Mutations in an antibody Fv directed at a PadR regulator

The target was a bacterial protein, the transcription regulator PadR N-terminal domain-containing protein.

Target sequence: MVTLQNAVKMYIPMTETMYYILLSLVEEKHGYGIMQDVEKITNKRLTLGAGTIYKSISKLEIDGLIKSVKVEDRRKIYKTTELGREILEIEVKRLNELNRNGILLLERSK

Starting antibody Fv, with heavy and light chains each numbered sequentially: VH: QVQLVQSGAEVKKPGASVKVSCKASGYSLGFAYINWVRQAPGQGLEWMGEIEFAIGETYYDEKFQGRVTMTRDTSISTAYMELSRLRSDDTAVYYCARELHRRGRSDIYWGQGTTVTVSS VL: DIQMTQSPSFLSASVGDRVTITCRASQSIKIFLAWYQQKPEKAPKRLIYKASILDSGVPSRFSGSGSGTEFTLTISSLQPEDFATYYCQQTSEHPVTFGQGTKLEIK

The two are predicted to dock like this:
Amino acid sequence: MVTLQNAVKMYIPMTETMYYILLSLVEEKHGYGIMQDVEKITNKRLTLGAGTIYKSISKLEIDGLIKSVKVEDRRKIYKTTELGREILEIEVKRLNELNRNGILLLERSK
Amino acid sequence: QVQLVQSGAEVKKPGASVKVSCKASGYSLGFAYINWVRQAPGQGLEWMGEIEFAIGETYYDEKFQGRVTMTRDTSISTAYMELSRLRSDDTAVYYCARELHRRGRSDIYWGQGTTVTVSS
Amino acid sequence: DIQMTQSPSFLSASVGDRVTITCRASQSIKIFLAWYQQKPEKAPKRLIYKASILDSGVPSRFSGSGSGTEFTLTISSLQPEDFATYYCQQTSEHPVTFGQGTKLEIK
């Protein structure tokens, strides 16, 4: 598990793929559930393959942003950790700044 | 309709190896697990192991550890089970079964079985 | 390993009868129990998973119940096509294990 300072360097700014995988895991689920939730959240704009999801899960787990909370029906169930939640909150704050500045400056230029 | 088509029957001598294939027809699911189950004549079902199709991660029943190898080729939607150092009590029908866990549901599809006969 | 014990090993019944097959696990498997039907020279067919959920296309005369270590498969009105061997299977943890089977014969 990495420190918050190191996790910020490693993950911020987040790729969209990693962002939605980490976000979907604030509620515990397994790999197929992640794909379904990301499709639903993005109105099918983002469709993640199994390889991408499991590679992302592996990295997030090694770095301590998610953890396996139990095994059901022989399948690991994952959930975002406190560190993972902190990283999400930092990224959301960054995205809010980008959105506010984008709206302001594009409107001002009309 | 998903179908699993297995390779044909095989006759082997003790000490040899056999490799059975299991191909998904018209469908590729990266979230599936392929289970291998065998059944000796007149006997019950015996689980051998499974492979996670997307990443190739395997789990074998201890009794087959060291003799069984499960692999897959994602480009042709095919899984393989190889059993080495065959003996007469390995004579059985070998099945593959594709297992998919979806939200709130579980789906499973079985191949037709592959008869492997081990005799001197 | 979790051992699954079925009873009875053999059962003979008439068309229309209510049939019950019991499966016991050596330790709790919660609800992660499946029931299979297998006819001679055919692949197994799953009837029920998670103890009580009927698979698609399975007749409603089949039902499952139980949790923990004790599970029951019931056929409410036996039909001629129900002649088969029935297996329970735990899916809770590795290695996956089956019961020894129950052969159901129709009188």
């Amino acid at each position: 598990m990495v420190t918050l300072q190191n996790a910020v360097k490693m993950y911020i700014p987040m790729t969209e793929t990693m962002y939605y995988i980490l976000l979907s895991l604030v509620e515990e689920k397994h790999g197929y559930g992640i794909m379904q939730d990301v499709e639903k959240i993005t109105n099918k704009r983002l469709t993640l393959g199994a390889g991408t999801i499991y590679k992302s899960i592996s990295k997030l787990e090694i770095d301590g942003l998610i953890k396996s909370v139990k095994v059901e029906d022989r399948r690991k169930i994952y959930k975002t950790t406190e560190l993972g939640r902190e990283i999400l909150e930092i990224e959301v704050k960054r995205l809010n700044e980008l959105n506010r500045n984008g709206i302001l400056l594009l409107e001002r230029s009309k | 309709q998903v179908q699993l088509v297995q390779s044909g029957a095989e006759v082997k001598k003790p000490g040899a190896s056999v490799k059975v294939s299991c191909k998904a027809s018209g469908y590729s699911l990266g979230f599936a697990y392929i289970n291998w189950v065998r059944q000796a004549p007149g006997q019950g079902l015996e689980w051998m192991g499974e492979i996670e199709f997307a990443i190739g991660e395997t789990y074998y029943d201890e009794k087959f550890q060291g003799r069984v190898t499960m692999t897959r080729d994602t480009s042709i939607s095919t899984a393989y089970m190889e059993l080495s150092r065959l003996r007469s009590d390995d004579t059985a029908v070998y099945y593959c079964a594709r297992e998919l866990h979806r939200r709130g549901r579980s789906d499973i599809y079985w191949g037709q079985g592959t008869t492997v006969t081990v005799s001197s | 390993d979790i051992q699954m014990t079925q009873s009875p090993s053999f059962l003979s019944a008439s068309v229309g009868d209510r049939v019950t097959i019991t499966c016991r696990a050596s330790q709790s498997i919660k609800i992660f129990l499946a029931w299979y039907q297998q006819k001679p020279e055919k692949a197994p067919k799953r009837l029920i998973y998670k103890a009580s959920i009927l698979d698609s296309g399975v007749p409603s005369r089949f039902s499952g119940s139980g949790s923990g270590t004790e599970f029951t498969l019931t056929i409410s009105s036996l039909q001629p096509e129900d002649f088969a061997t029935y297996y329970c299977q735990q899916t809770s943890e590795h290695p996956v294990t089956f019961g020894q089977g129950t052969k159901l014969e129709i009188k």

All structures and outcomes described here were predicted by computation, and none was measured.

In the first trial, the variant with heavy Glu99Trp and light Glu93Asp was predicted to bind worse than the starting design. Heavy Glu99, in CDR-H3, had formed salt bridges with target Arg74 and Arg75, whereas light Glu93 had only grazed Arg74. The variant could not be placed reliably on the target. Replacing a charge partner with a bulky ring was the likelier cause, though neither mutation was tested alone.

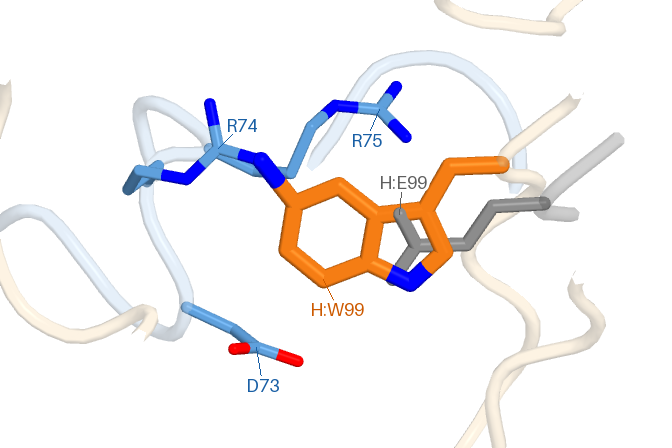
Heavy Glu99Trp beside target Asp73, Arg74 and Arg75, with the old side chain in gray, the new one in orange and target residues in blue. The close-ups each come from a single predicted structure, whose polar contacts are dashed; a bond that most other predictions lack is treated as absent in the text.

Heavy Ile55Thr with heavy Gly104Asp gave a predicted gain in binding, and both were carried forward. In CDR-H2, the smaller, more polar threonine rested against target Tyr54, as isoleucine had. Heavy position 104 made no lasting contact with the target before or after, so the contacts did not explain the gain.

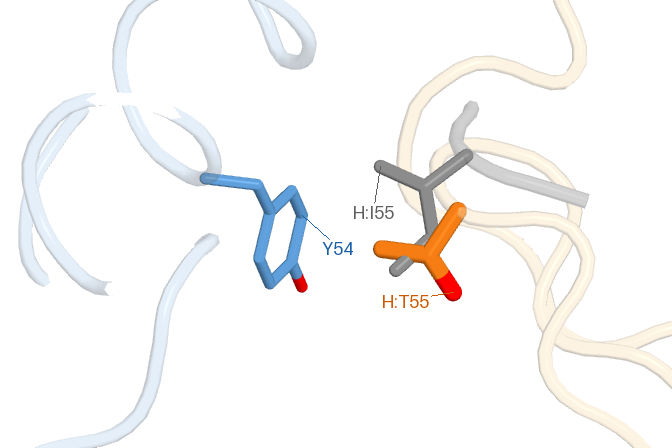
Heavy Ile55Thr beside target Tyr54.

With heavy Arg102Met and Ser106Val, both in CDR-H3, the binder was expected to bind more tightly, and the pair was kept. Methionine gave up arginine's hydrogen bond to target Tyr32 but still lay against that residue. Valine brushed target Asp73, where serine had made no steady contact, and heavy Phe31 lost its contact with target Gly49. An uncharged, flexible side chain may have suited the tyrosine ring, but the credit could not be divided.

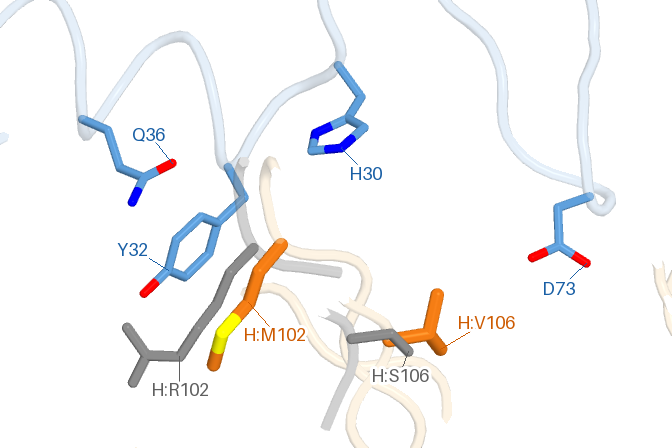
Heavy Arg102Met and Ser106Val with target His30, Tyr32, Gln36 and Asp73.

After heavy Tyr33Glu and light Val96Lys, computed affinity fell far below that of the best design so far. The tyrosine had leaned on target Arg75 and the valine on target Arg74, and no dependable model of the new complex emerged. The mutations probably removed surfaces that supported these arginines, with lysine also bringing a repelling charge near Arg74.

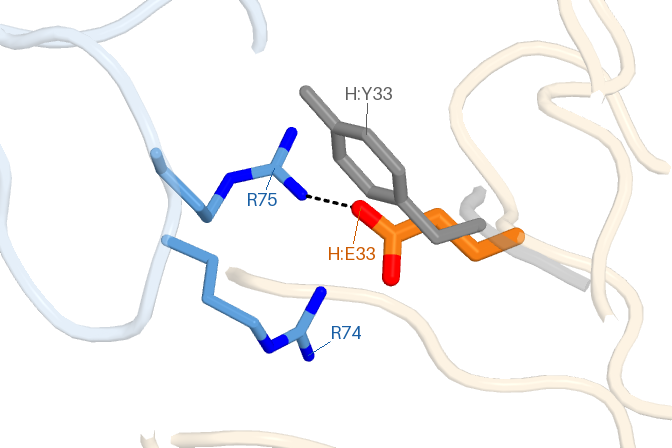
Heavy Tyr33Glu beside target Arg74 and Arg75.

Introduced together, light Phe32Tyr and Ser92Asn were neutral for predicted binding and were not adopted. In CDR-L1, tyrosine kept the ring's contacts with target Glu72 and Asp73 and added a hydrogen bond to Glu72. The serine had grazed target Asp73 and Arg74, and asparagine grazed only Arg74. A new hydrogen bond can yield little when it merely replaces bonds to water, as may have happened here.

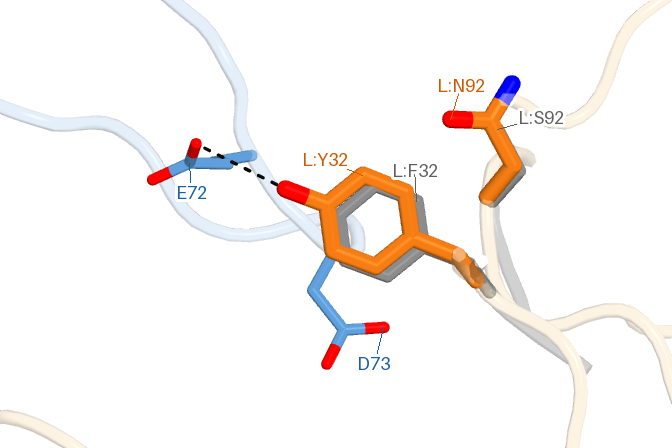
Light Phe32Tyr and Ser92Asn with target Glu72 and Asp73.

Modelled binding by the variant with heavy Leu100Phe and light Phe32Asp trailed that of the best design so far. Either side chain at heavy position 100 lay against target Tyr32. Light Asp32, however, lost the ring's contacts with target Glu72 and Asp73 and put a negative charge near Asp73. These costs plausibly outweighed a new salt bridge between light Lys50 and target Asp73.

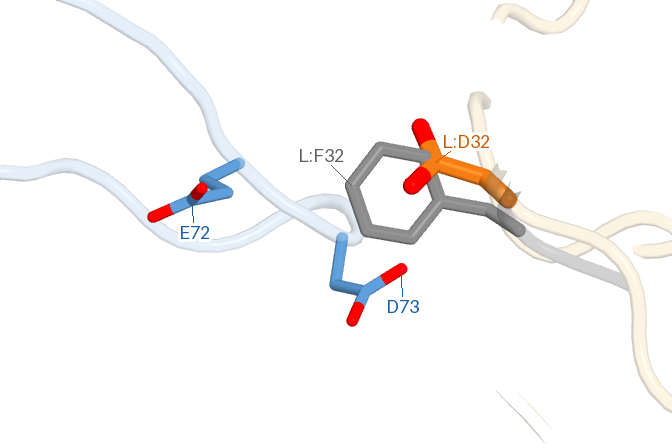
Light Phe32Asp beside target Glu72 and Asp73.

The heavy Glu50Asp and Glu99Gln variant was predicted to bind far worse. Each glutamate had formed salt bridges with target Arg74 and Arg75. The shorter aspartate reached only Arg74, and the neutral glutamine offered just a hydrogen bond to that same arginine. Heavy Leu100 also lost contact with target Tyr32. The result suggested that the arginines needed acidic partners long enough to engage both.

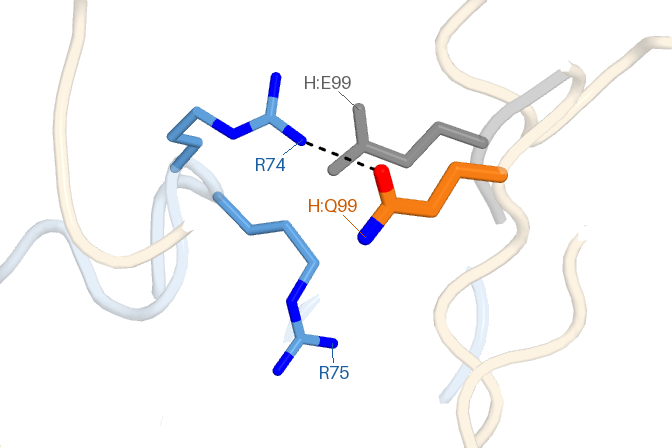
Heavy Glu99Gln beside target Arg74 and Arg75.

Heavy Glu52Tyr with heavy Val106Leu brought a loss in predicted binding. Heavy Glu52, hydrogen-bonded to target Tyr54 in the starting design, by now only skimmed it. Tyrosine made close contact and a hydrogen bond with Tyr54, while leucine brushed target Asp73 as valine had. These contacts did not account for the loss.

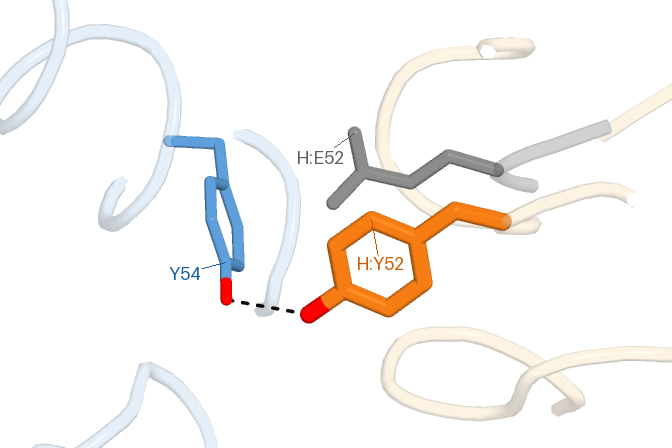
Heavy Glu52Tyr beside target Tyr54.

With heavy Glu52Leu and light Ser92Asn, the binder was expected to bind more tightly, and both mutations joined the best design so far. Leucine settled against target Tyr54, which glutamate had hardly reached. Asparagine, like serine, stayed at the fringe of target Asp73 and Arg74, and it had already appeared in a neutral pair. Leucine was thus the likelier contributor. Given the earlier result with tyrosine, the site may have preferred a nonpolar side chain of moderate size.

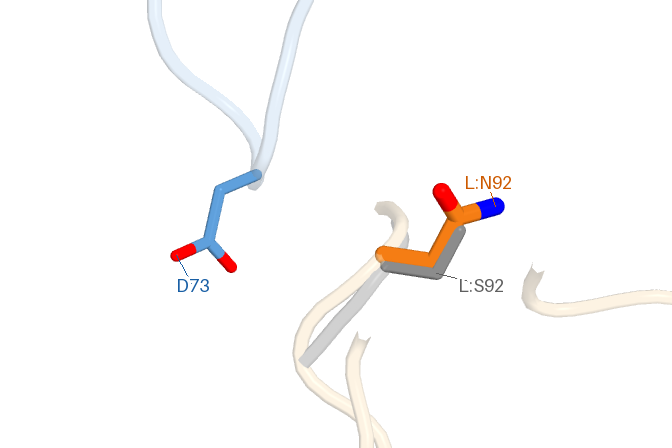
Light Ser92Asn beside target Asp73.

After heavy Phe31Leu and Tyr33Phe, both in CDR-H1, computed affinity was greatly diminished. Heavy Phe31 had nestled among target Gly31, Tyr32, Met35, Ala50, Ile53 and Tyr54, all in helices, and leucine no longer reached Gly31 or Ile53. Heavy Phe33 still lay against target Arg75 without the hydroxyl, and heavy Arg103 came near the like charge of target Lys29. Poorer filling of the helical site was a plausible cause, although the missing hydroxyl could also have mattered.

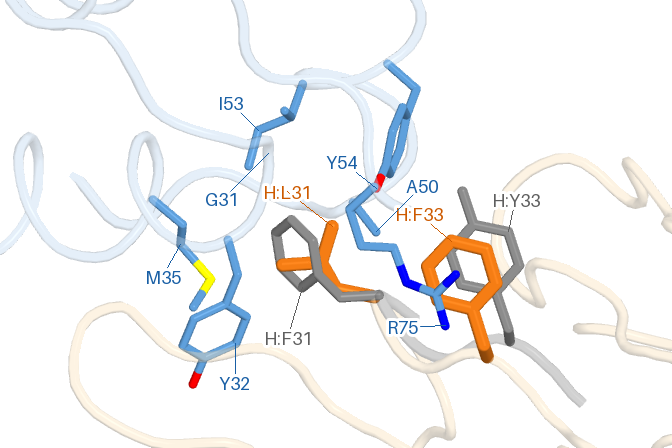
Heavy Phe31Leu and Tyr33Phe with target Gly31, Tyr32, Met35, Ala50, Ile53, Tyr54 and Arg75.

Introduced together, heavy Phe31Tyr and Thr55Gln were a setback for predicted binding. Tyrosine kept all of phenylalanine's partners, added target Gly49 and formed a hydrogen bond to the backbone of target Leu48. Glutamine only skimmed target Tyr54, against which threonine had rested. That looser contact, or the cost of burying a hydroxyl, may have outweighed the additions.

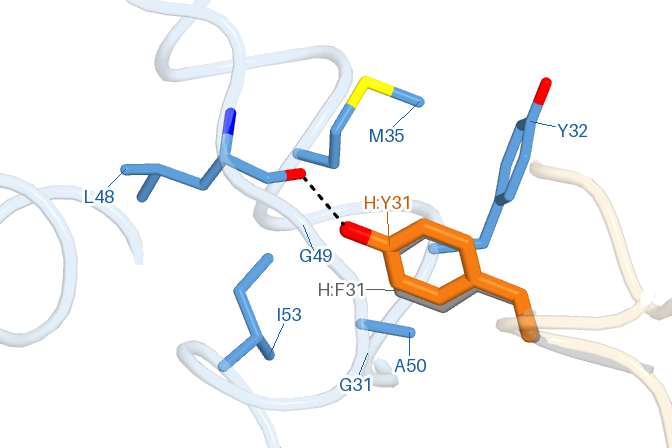
Heavy Phe31Tyr among target Gly31, Tyr32, Met35, Leu48, Gly49, Ala50 and Ile53.

Modelled binding by the heavy Phe31Thr and Leu100Phe variant fell far behind that of the best design so far. Threonine retained only target Ala50 and Tyr54 from the helical site. Heavy Phe100 met target Tyr32 as leucine had, and heavy Arg103 again approached target Lys29. The small, polar threonine probably left much of the ring's space empty.

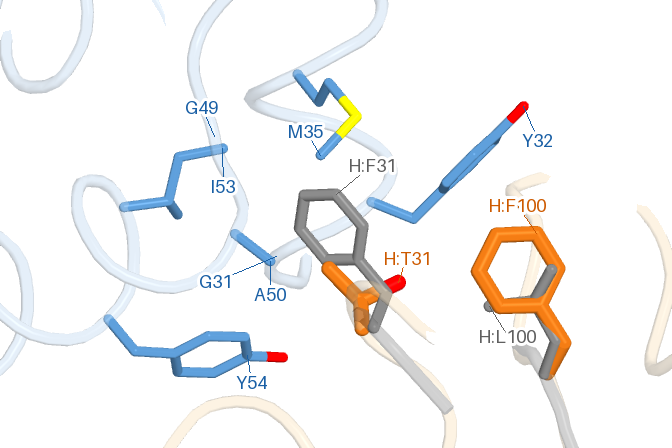
Heavy Phe31Thr and Leu100Phe with target Gly31, Tyr32, Met35, Gly49, Ala50, Ile53 and Tyr54.

The variant with heavy Phe31Met and light Thr91Ala was predicted to bind worse. Methionine reached the same target residues as phenylalanine. In CDR-L3, alanine kept the backbone hydrogen bond to target Arg74 but lost threonine's hydrogen bond to target Asp73. Either that loss or the exchange of a rigid ring for a flexible chain could have been responsible.

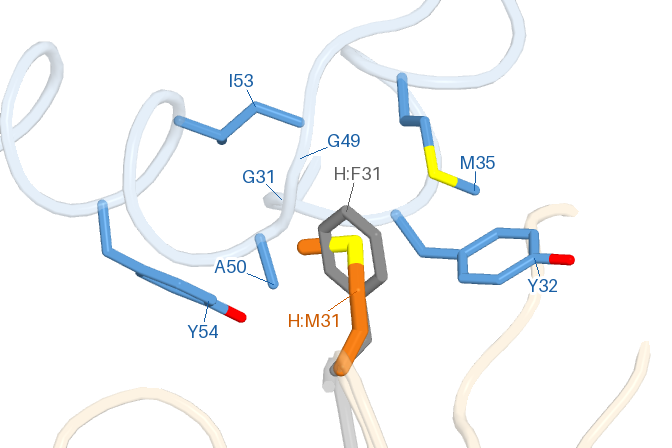
Heavy Phe31Met among target Gly31, Tyr32, Met35, Gly49, Ala50, Ile53 and Tyr54.

Heavy Tyr33Phe with heavy His101Leu caused a large loss in predicted binding. Histidine had lain against target Asp73 and Arg75 and hydrogen-bonded to Arg75. Leucine still touched Arg75 and gained contact with target His30, including a hydrogen bond from its own backbone, but the Asp73 contact and the bond to Arg75 were gone. Heavy Glu99 now sat near the like charge of target Asp73, suggesting a disturbed polar network. Heavy Phe33 kept tyrosine's contact with target Arg75, yet both variants carrying it fared far worse, so it remained a possible cause.

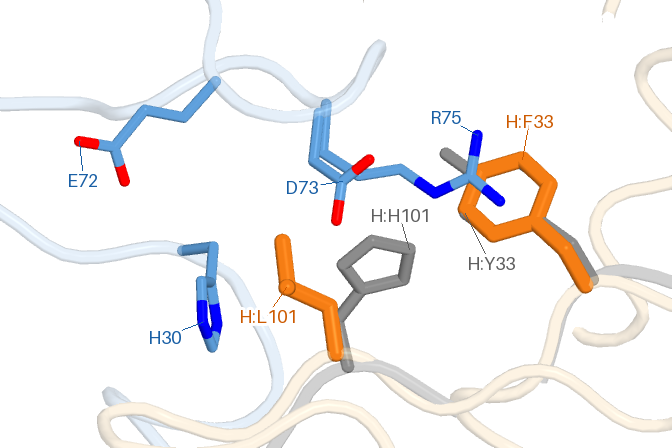
Heavy His101Leu and Tyr33Phe with target His30, Glu72, Asp73 and Arg75.

With light Glu93Thr and His94Asn, the binder was expected to bind about as tightly, and the pair was not kept. Before and after, light position 93 grazed target Arg74 and light position 94 rested against it. This part of CDR-L3 appeared to tolerate other polar side chains.

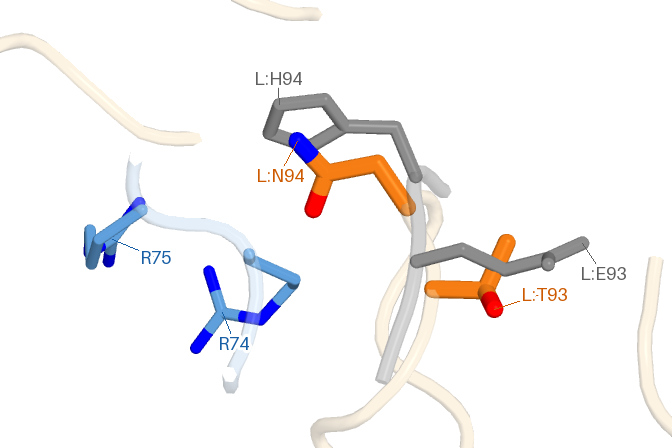
Light His94Asn and Glu93Thr with target Arg74 and Arg75.

The best design overall carried heavy Glu52Leu, Ile55Thr, Arg102Met, Gly104Asp and Ser106Val, together with light Ser92Asn. It was predicted to bind far better than the starting design, although its interface was modelled with only moderate confidence.

Final design: VH: QVQLVQSGAEVKKPGASVKVSCKASGYSLGFAYINWVRQAPGQGLEWMGEILFATGETYYDEKFQGRVTMTRDTSISTAYMELSRLRSDDTAVYYCARELHMRDRVDIYWGQGTTVTVSS VL: DIQMTQSPSFLSASVGDRVTITCRASQSIKIFLAWYQQKPEKAPKRLIYKASILDSGVPSRFSGSGSGTEFTLTISSLQPEDFATYYCQQTNEHPVTFGQGTKLEIK

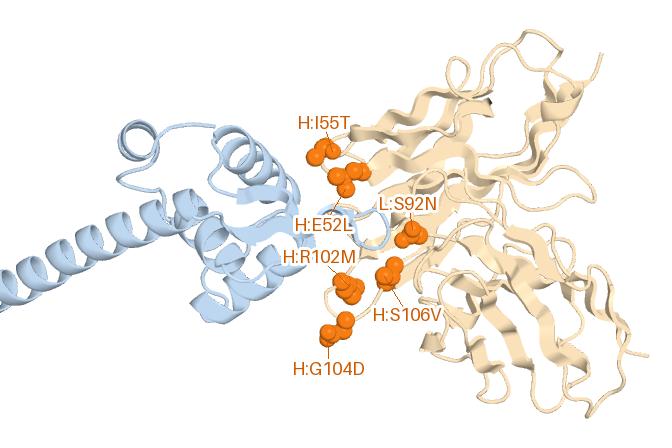
The whole final complex, with the target in pale blue, the binder in pale orange and the side chains that differ from the start as orange spheres.

Taken together, the predictions favored a binder that met the target's helices with mostly nonpolar side chains. Phenylalanine at heavy position 31 was central, as every variant replacing it fared worse, though always with a second mutation. Heavy Leu52, Ala54 and Thr55 covered target Tyr54, heavy Leu100 and Met102 covered target Tyr32, and heavy Arg103 paired with target Asp37.

Along the target's charged stretch from Glu72 to Arg75, the predictions favored glutamates at heavy positions 50 and 99 for the arginines, and hydrogen-bonding side chains at heavy His101 and light Thr91. Heavy Tyr33, light Val96 and an aromatic ring at light position 32 supplied the supporting surfaces. The predictions disfavored variants that shrank heavy Phe31, shortened or neutralized those glutamates, or placed like charges near target Asp73 or Arg74, and an added hydrogen bond did not ensure a gain.